# Nanobody design review: ribonuclease P protein component

The target was the ribonuclease P protein component from the Parcubacteria group.

Target sequence: MFKKSERVTKREFTDFFATGKRHHFPLCSIITLPFPKRKVAVVVSKKVVKSAVKRNLIKRRVFAVLHNELSSSNYKGVLLVIVKPAFATLSRKQAAEEFRSIIAQVIKSA

Starting nanobody, numbered sequentially rather than by an antibody scheme: DVQLVESGGGLVQPGGSLRLSCAASGRTFSSYGMGWFRQAPGKAREFVVAITRGGGTDDAVSLEGRFTISRDNAKNTVYLQINSLRPEDTAVYYCASVTPYLSDDDDLEVSPDYWGQGTLVTVSS

The predicted pose of the binder on its target:
């Protein structure tokens, strides 16, 4: 999966979130920023689902799709995912398919 | 330090629209994020919407889509456009300088640093 050095720290998040380019979708918002290596974060708030166990499950699923898409495209840069409540209303398969399409789209426009 | 002065509050009818302004002075305006909060009578102050220092706005940092924040760094001013006004929007509206952060629970939150004095919005027929 992603190395520790490829994960955005909470301190880094504040700066990247403040200055990055926004891409808005029904399931999520994506923030991108040029950077010499890939740096990723996934945010799943209590607004999406109250259960911490379920939030961690969603994070794992989103990270897995990210890893596949960013690796296959050799993506470099910051990419932050802010998951929206609509994500949790979809089946696991539907969410993965739609999120994969979103990431492919963002990679092309970033 | 930063001084923040809100304006544009008043009496409006349900379904109407209103634009609030917040003029900033003191420190360099472009170096901080800005946000709007509101406090209805007898209620806790609640977050409405924020804009980053880079101009980013996100649904994850807003109360709902009827509230739109914008900033004009040349005029050191932040704006709140409120559409489709409802009686429950009646409140004192405050602007604040804010810093976005991830909480210990990994929720995206904002931390207010400096506050304005507020402007009253009353929605009634």

The structures and binding effects described here, however plausible, were computed and not measured.

## The aromatic patch and the adjoining backbone

The first candidate changed L to Y at position 108, in the binder's CDR3, and was predicted to diminish binding greatly. L108 had rested against the target's F13 and F17, whereas the tyrosine variant could not be placed reliably. This hydrophobic patch probably suited a compact aliphatic side chain better than a larger ring bearing a hydroxyl.

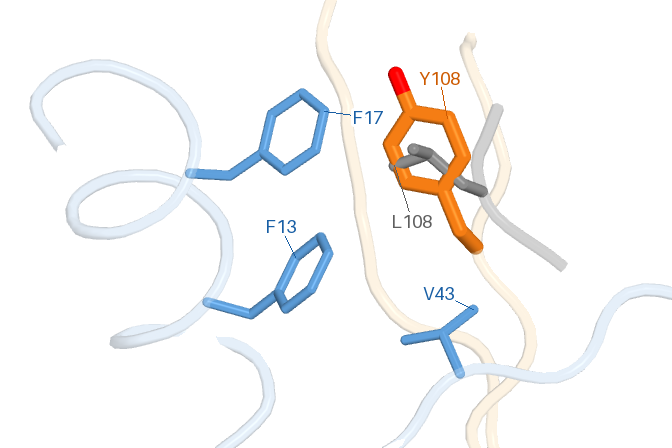
L to Y at position 108, with the old side chain gray, the new one orange and target residues F13, F17 and V43 blue. Only one of the repeated predictions is pictured each time, with dashes for its possible hydrogen bonds; the discussion ignores those that don't recur across predictions.

G to N at position 54, in CDR2, was disfavored by the calculation. The glycine's backbone had hydrogen-bonded to that of target A18, but asparagine bonded to the backbone of target T19 instead. Binder T52 also lost its bond to target A18, and binder D58 its salt bridge to target R22, suggesting that the added side chain shifted the loop.

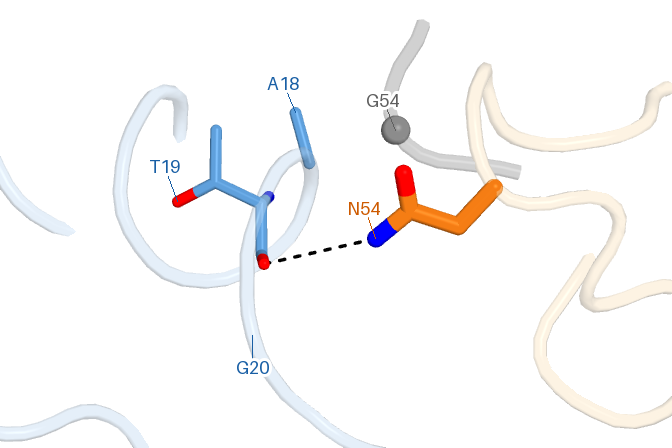
G to N at position 54, beside target A18, T19 and G20.

The next candidate combined Y to R at position 101, S to D at position 103 and L to Y at position 108. The modelled interaction got weaker. All three positions kept their partners, but binder D58 left target F17, binder D106 lost its salt bridge to target K10, and binder D107 lost its bond to the target's K46 backbone. The penalty was smaller than with Y108 alone, so the other mutations may have partly compensated.

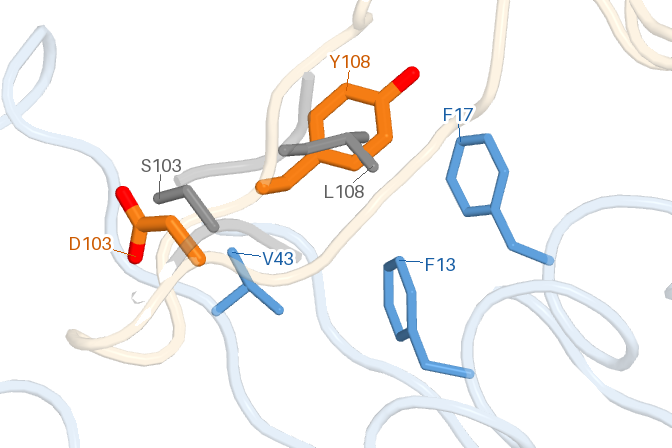
L to Y at position 108 and S to D at position 103, with target F13, F17 and V43.

Together, R to S at position 53, D to S at position 58 and L to F at position 108 were computed to be strongly unfavorable. No dependable complex emerged. Serine could not reproduce the salt bridges from binder R53 to target D15 or from binder D58 to target R22, and phenylalanine again enlarged position 108. Any of these could have been responsible.

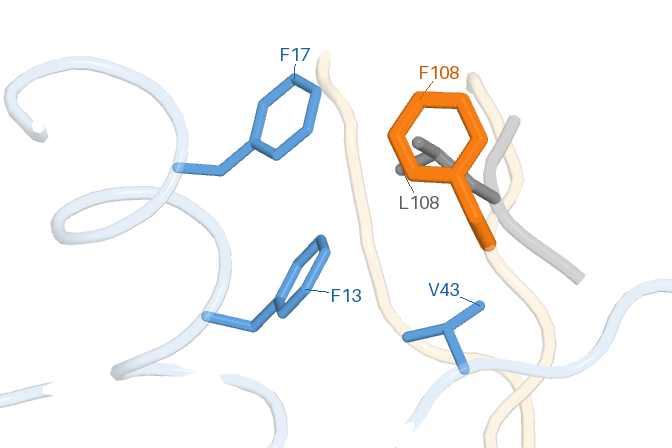
L to F at position 108, near target F13, F17 and V43.

## CDR2 and CDR3 along the target helix

A candidate carrying G to A at position 54, S to P at position 103 and D to Q at position 105 was predicted to impair binding severely. Its placement was uncertain. In the incumbent, still the starting design, the S103 backbone bonded to target K10 and D105 paired with target K46. Proline may have distorted CDR3, while glutamine removed a complementary charge and alanine may have constrained CDR2.

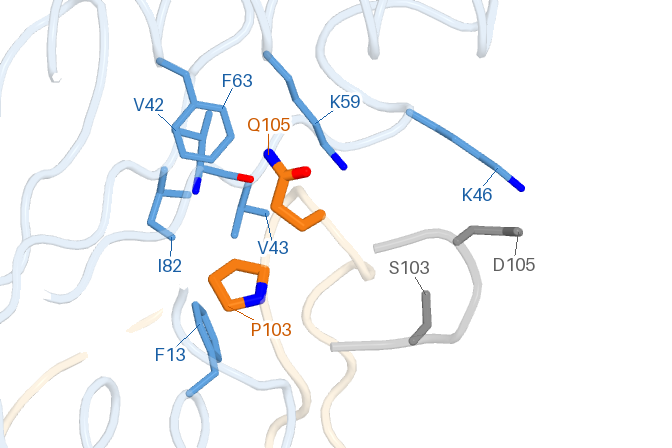
S to P at position 103 and D to Q at position 105, overlaid on the earlier pose, with target residues including F13, V43, K46 and K59.

With T to S at position 99, the modelled interaction got much weaker. T99 had only grazed target T14, so its contacts did not explain why the variant lacked a reliable binding mode. Threonine's branched side chain may have helped hold CDR3 in shape.

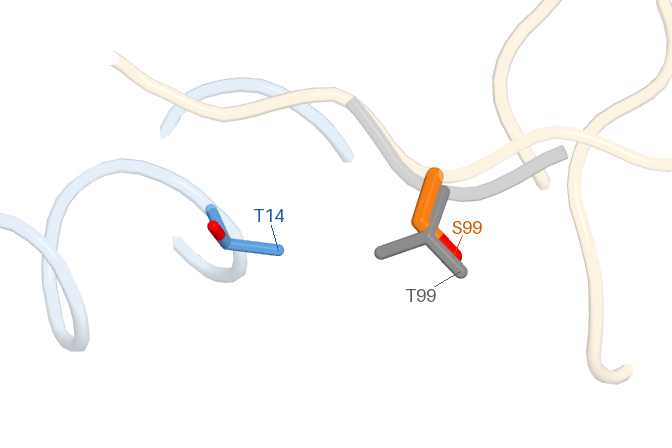
T to S at position 99, next to target T14.

G to W at position 54, S to D at position 103 and D to E at position 104 were jointly and heavily disfavored by the calculation. No trustworthy structure resulted. Tryptophan was a plausible cause, since it added great bulk where glycine had met the backbone of target A18, but the mutations were not separated here.

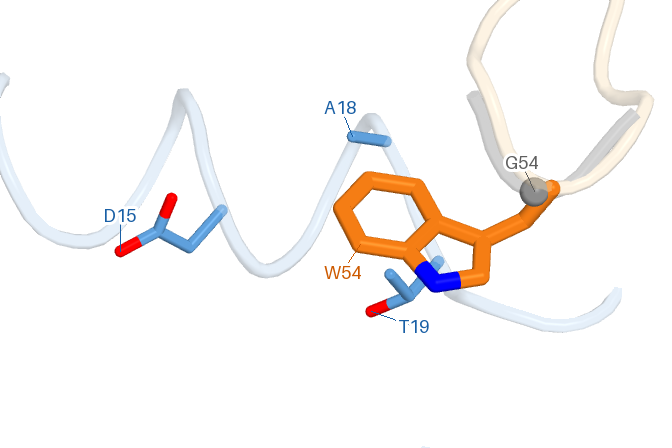
G to W at position 54, superposed on the earlier pose beside target D15, A18 and T19.

Changing L to R at position 102 was predicted to diminish binding sharply. Leucine had nestled against target F13 and V43, and the variant found no convincing fit. Arginine presumably brought a charge onto nonpolar surface, close to the target's already positive K10.

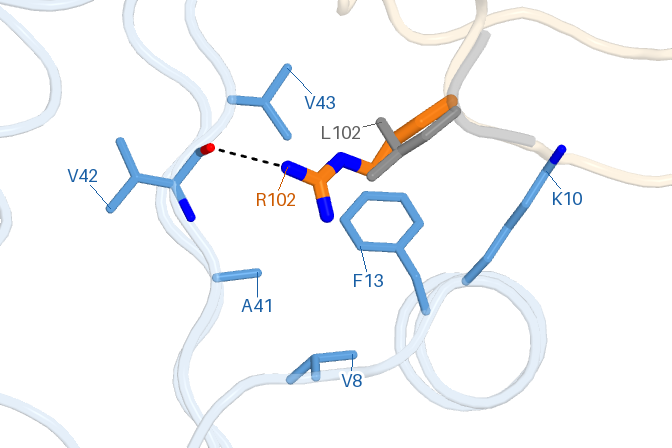
L to R at position 102, among target residues including K10, F13 and V43.

## The target's strands and the neighboring helix

D to P at position 58 was computed to be unfavorable. Aspartate had lain against target F17 and R22 and formed a salt bridge with the latter, whereas proline merely brushed F17. Loss of the charge pair was the simplest explanation, although proline also restricts the backbone.

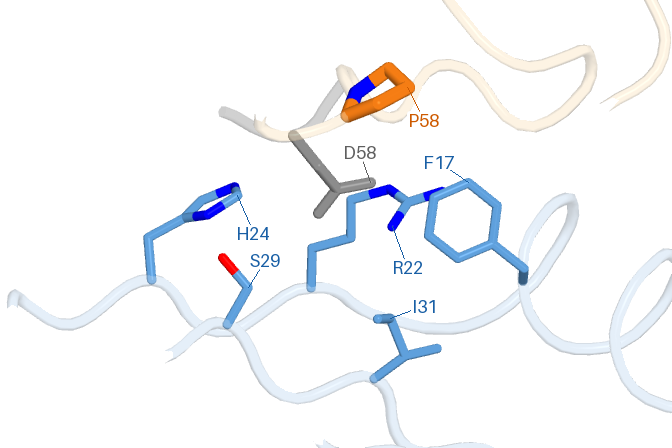
D to P at position 58, with target residues including F17, R22 and H24.

D to N at position 58 was predicted to impair binding greatly. Asparagine kept roughly the same shape without the charge that complemented target R22, and the complex could not be modelled with confidence. Both replacements thus pointed to a preference for an acid, though the contacts did not reveal why asparagine fared worse than proline.

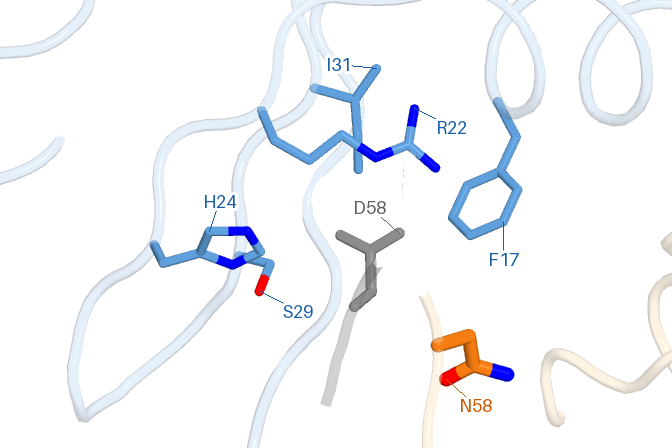
D to N at position 58, laid onto the earlier pose, with target residues including F17, R22 and H24.

Another candidate made G to I at position 56, P to Y at position 100 and L to P at position 102, and the calculation strongly disfavored it. Its position on the target was unresolved. G56 had scarcely reached target R22, but P100 had bonded through its backbone to target T14 and leaned on target F17, while L102 had covered target F13 and V43. Relocating a proline may have reshaped this stretch of CDR3.

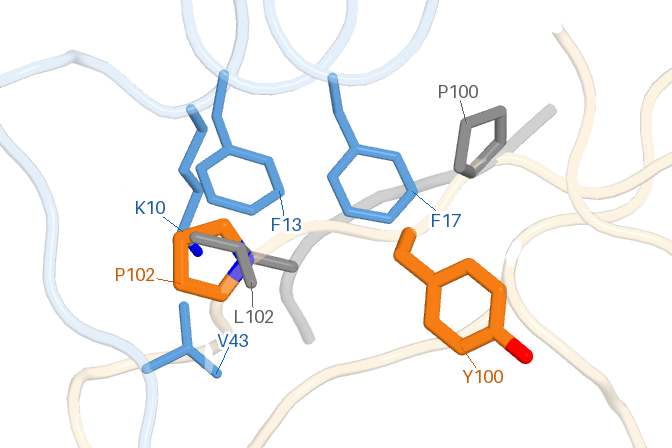
L to P at position 102 and P to Y at position 100, with target K10, F13, F17 and V43.

## CDR1 and the base of CDR3

The combination of G to I at position 33, Y to R at position 101 and S to D at position 103 was predicted to boost binding and became the incumbent. Where glycine had made no consistent contact, I33 sat against target F17. R101 only skimmed target F13 and T14, and D103 preserved the backbone bond to target K10.

Nearby, binder Y32 settled against target T14 and A18, and binder R53 exchanged its packing against A18 for a backbone hydrogen bond. Binder T52 and D58 withdrew from target F17. Isoleucine plausibly offered that ring a more hydrophobic partner, but its contribution was not isolated, and all three mutations were carried forward.

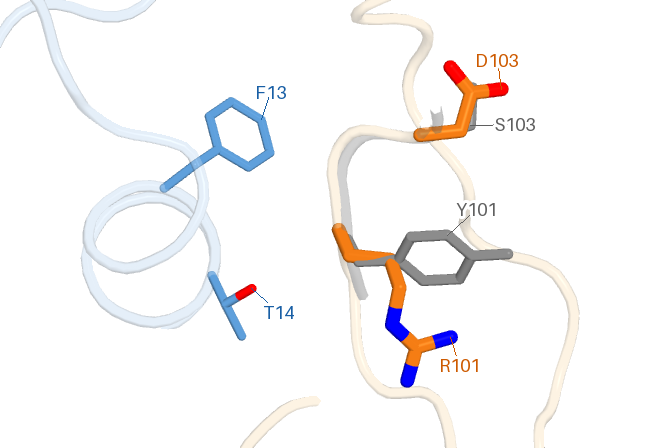
S to D at position 103 and Y to R at position 101, with target F13 and T14.

On that background, V to L at position 98 was favored by the calculation and joined the incumbent. Neither residue made a lasting contact with the target, leaving no direct explanation. Leucine may have supported the base of CDR3 through packing within the nanobody.

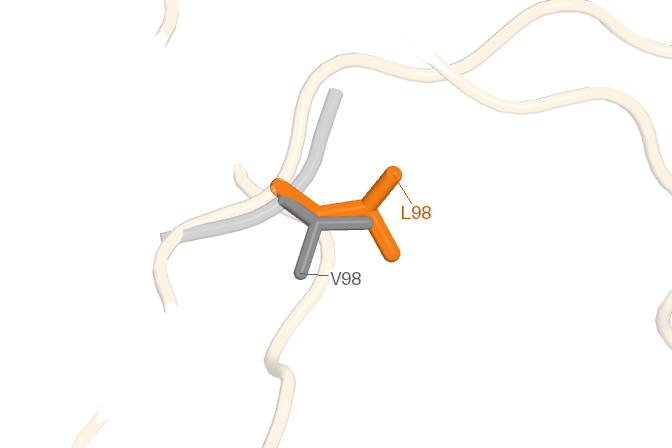
V to L at position 98, with no target residue near enough to draw.

S to K at position 31 made the modelled interaction far weaker. Serine had no stable target partner, and lysine only just reached target A18. Binder Y32 came away from target T14 and A18, and binder T52 lost its bond to the A18 backbone. New packing by binder I33, R53 and L102 apparently could not make up for this rearrangement.

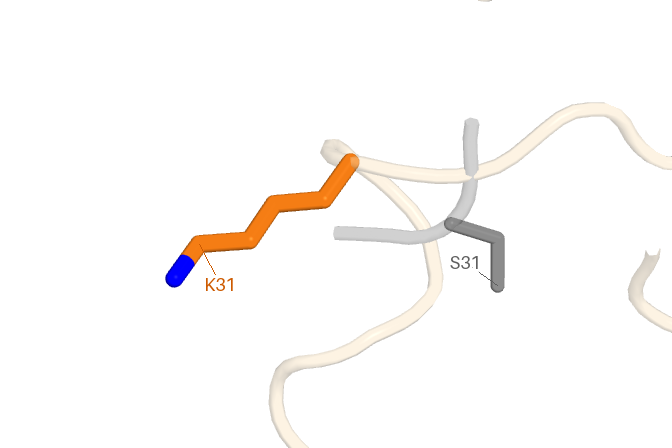
S to K at position 31, with the old binder overlaid on the new pose and no target residue near enough to draw.

## CDR3 and the target's lysines

Y to R at position 32, R to K at position 101 and L to F at position 102 were computed to be highly unfavorable together. The variant had no well-defined placement. Arginine replaced the ring lying against target T14 and A18, and phenylalanine enlarged the side chain facing target F13. Either might have spoiled the fit, and a role for K101 could not be excluded.

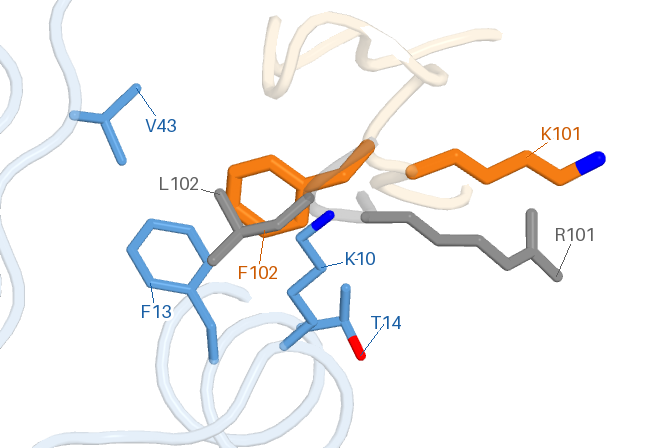
L to F at position 102 and R to K at position 101, with target K10, F13, T14 and V43.

A candidate with R to N at position 101, L to I at position 102 and D to N at position 107 was predicted to diminish binding greatly. N101 grazed target T14, I102 met target F13 and V43, and N107 kept the bond to the target's K46 backbone while leaving target S45. Binder D103 lost its backbone bond to target K10, although binder D106 gained a salt bridge to target K59. These modest shifts did not account well for so large a penalty.

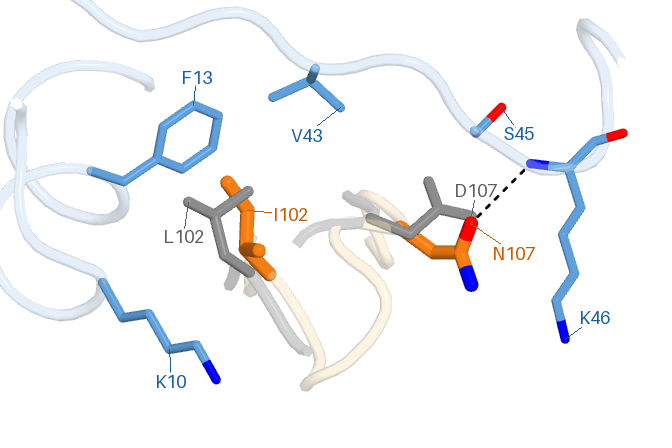
L to I at position 102 and D to N at position 107, with target K10, F13, V43, S45 and K46.

D to E at position 104 left predicted binding essentially unchanged, and the incumbent was retained. D104 had formed a salt bridge with target K10, which the longer glutamate hardly touched. Binder D106 took over that pairing and binder L102 gained contact with the same lysine, suggesting that neighboring acids could stand in for one another.

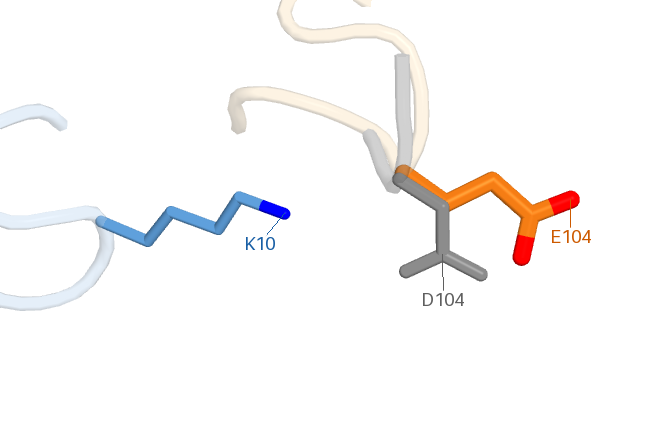
D to E at position 104, beside target K10.

## The interface as a whole

The best design carried G to I at position 33, V to L at position 98, Y to R at position 101 and S to D at position 103. These were predicted to improve binding greatly over the start, with moderate confidence in the modelled interface.

Final sequence: DVQLVESGGGLVQPGGSLRLSCAASGRTFSSYIMGWFRQAPGKAREFVVAITRGGGTDDAVSLEGRFTISRDNAKNTVYLQINSLRPEDTAVYYCASLTPRLDDDDDLEVSPDYWGQGTLVTVSS

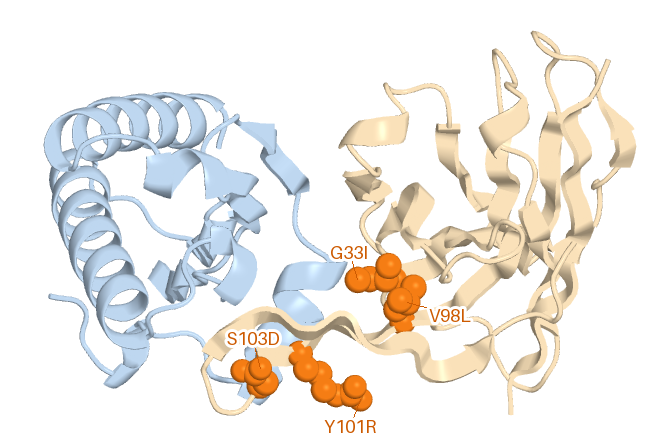
The final complex, with the target pale blue, the binder pale orange and side chains that differ from the start as orange spheres.

The predictions favored compact hydrophobic side chains over the target's F13 and F17, supplied by binder I33, P100, L102 and L108, with Y32 alongside on target T14 and A18. Around this patch they favored complementary charges: binder R53 opposite target D15, and acidic CDR3 residues opposite target K10 and K46. Hydrogen bonds involving backbone completed the fit, from binder positions 52 to 54 to target A18, and from binder P100, D103 and D107 to target T14, K10 and K46, respectively.

Aspartate was preferred at binder position 58 in the starting design, although it ultimately lay against target H24 without the R22 salt bridge. The calculations also favored binder L98, T99 and S31, which made little or no target contact, so such positions should not be assumed free to vary.

On single-mutation evidence, the predictions argued against lysine at binder position 31, asparagine at 54, proline or asparagine at 58, serine at 99, arginine at 102 and tyrosine at 108. Every candidate that replaced binder G54, L102 or L108 was disfavored, often alongside other mutations, making a glycine at the target's backbone and two leucines on its aromatic patch the features best supported for keeping.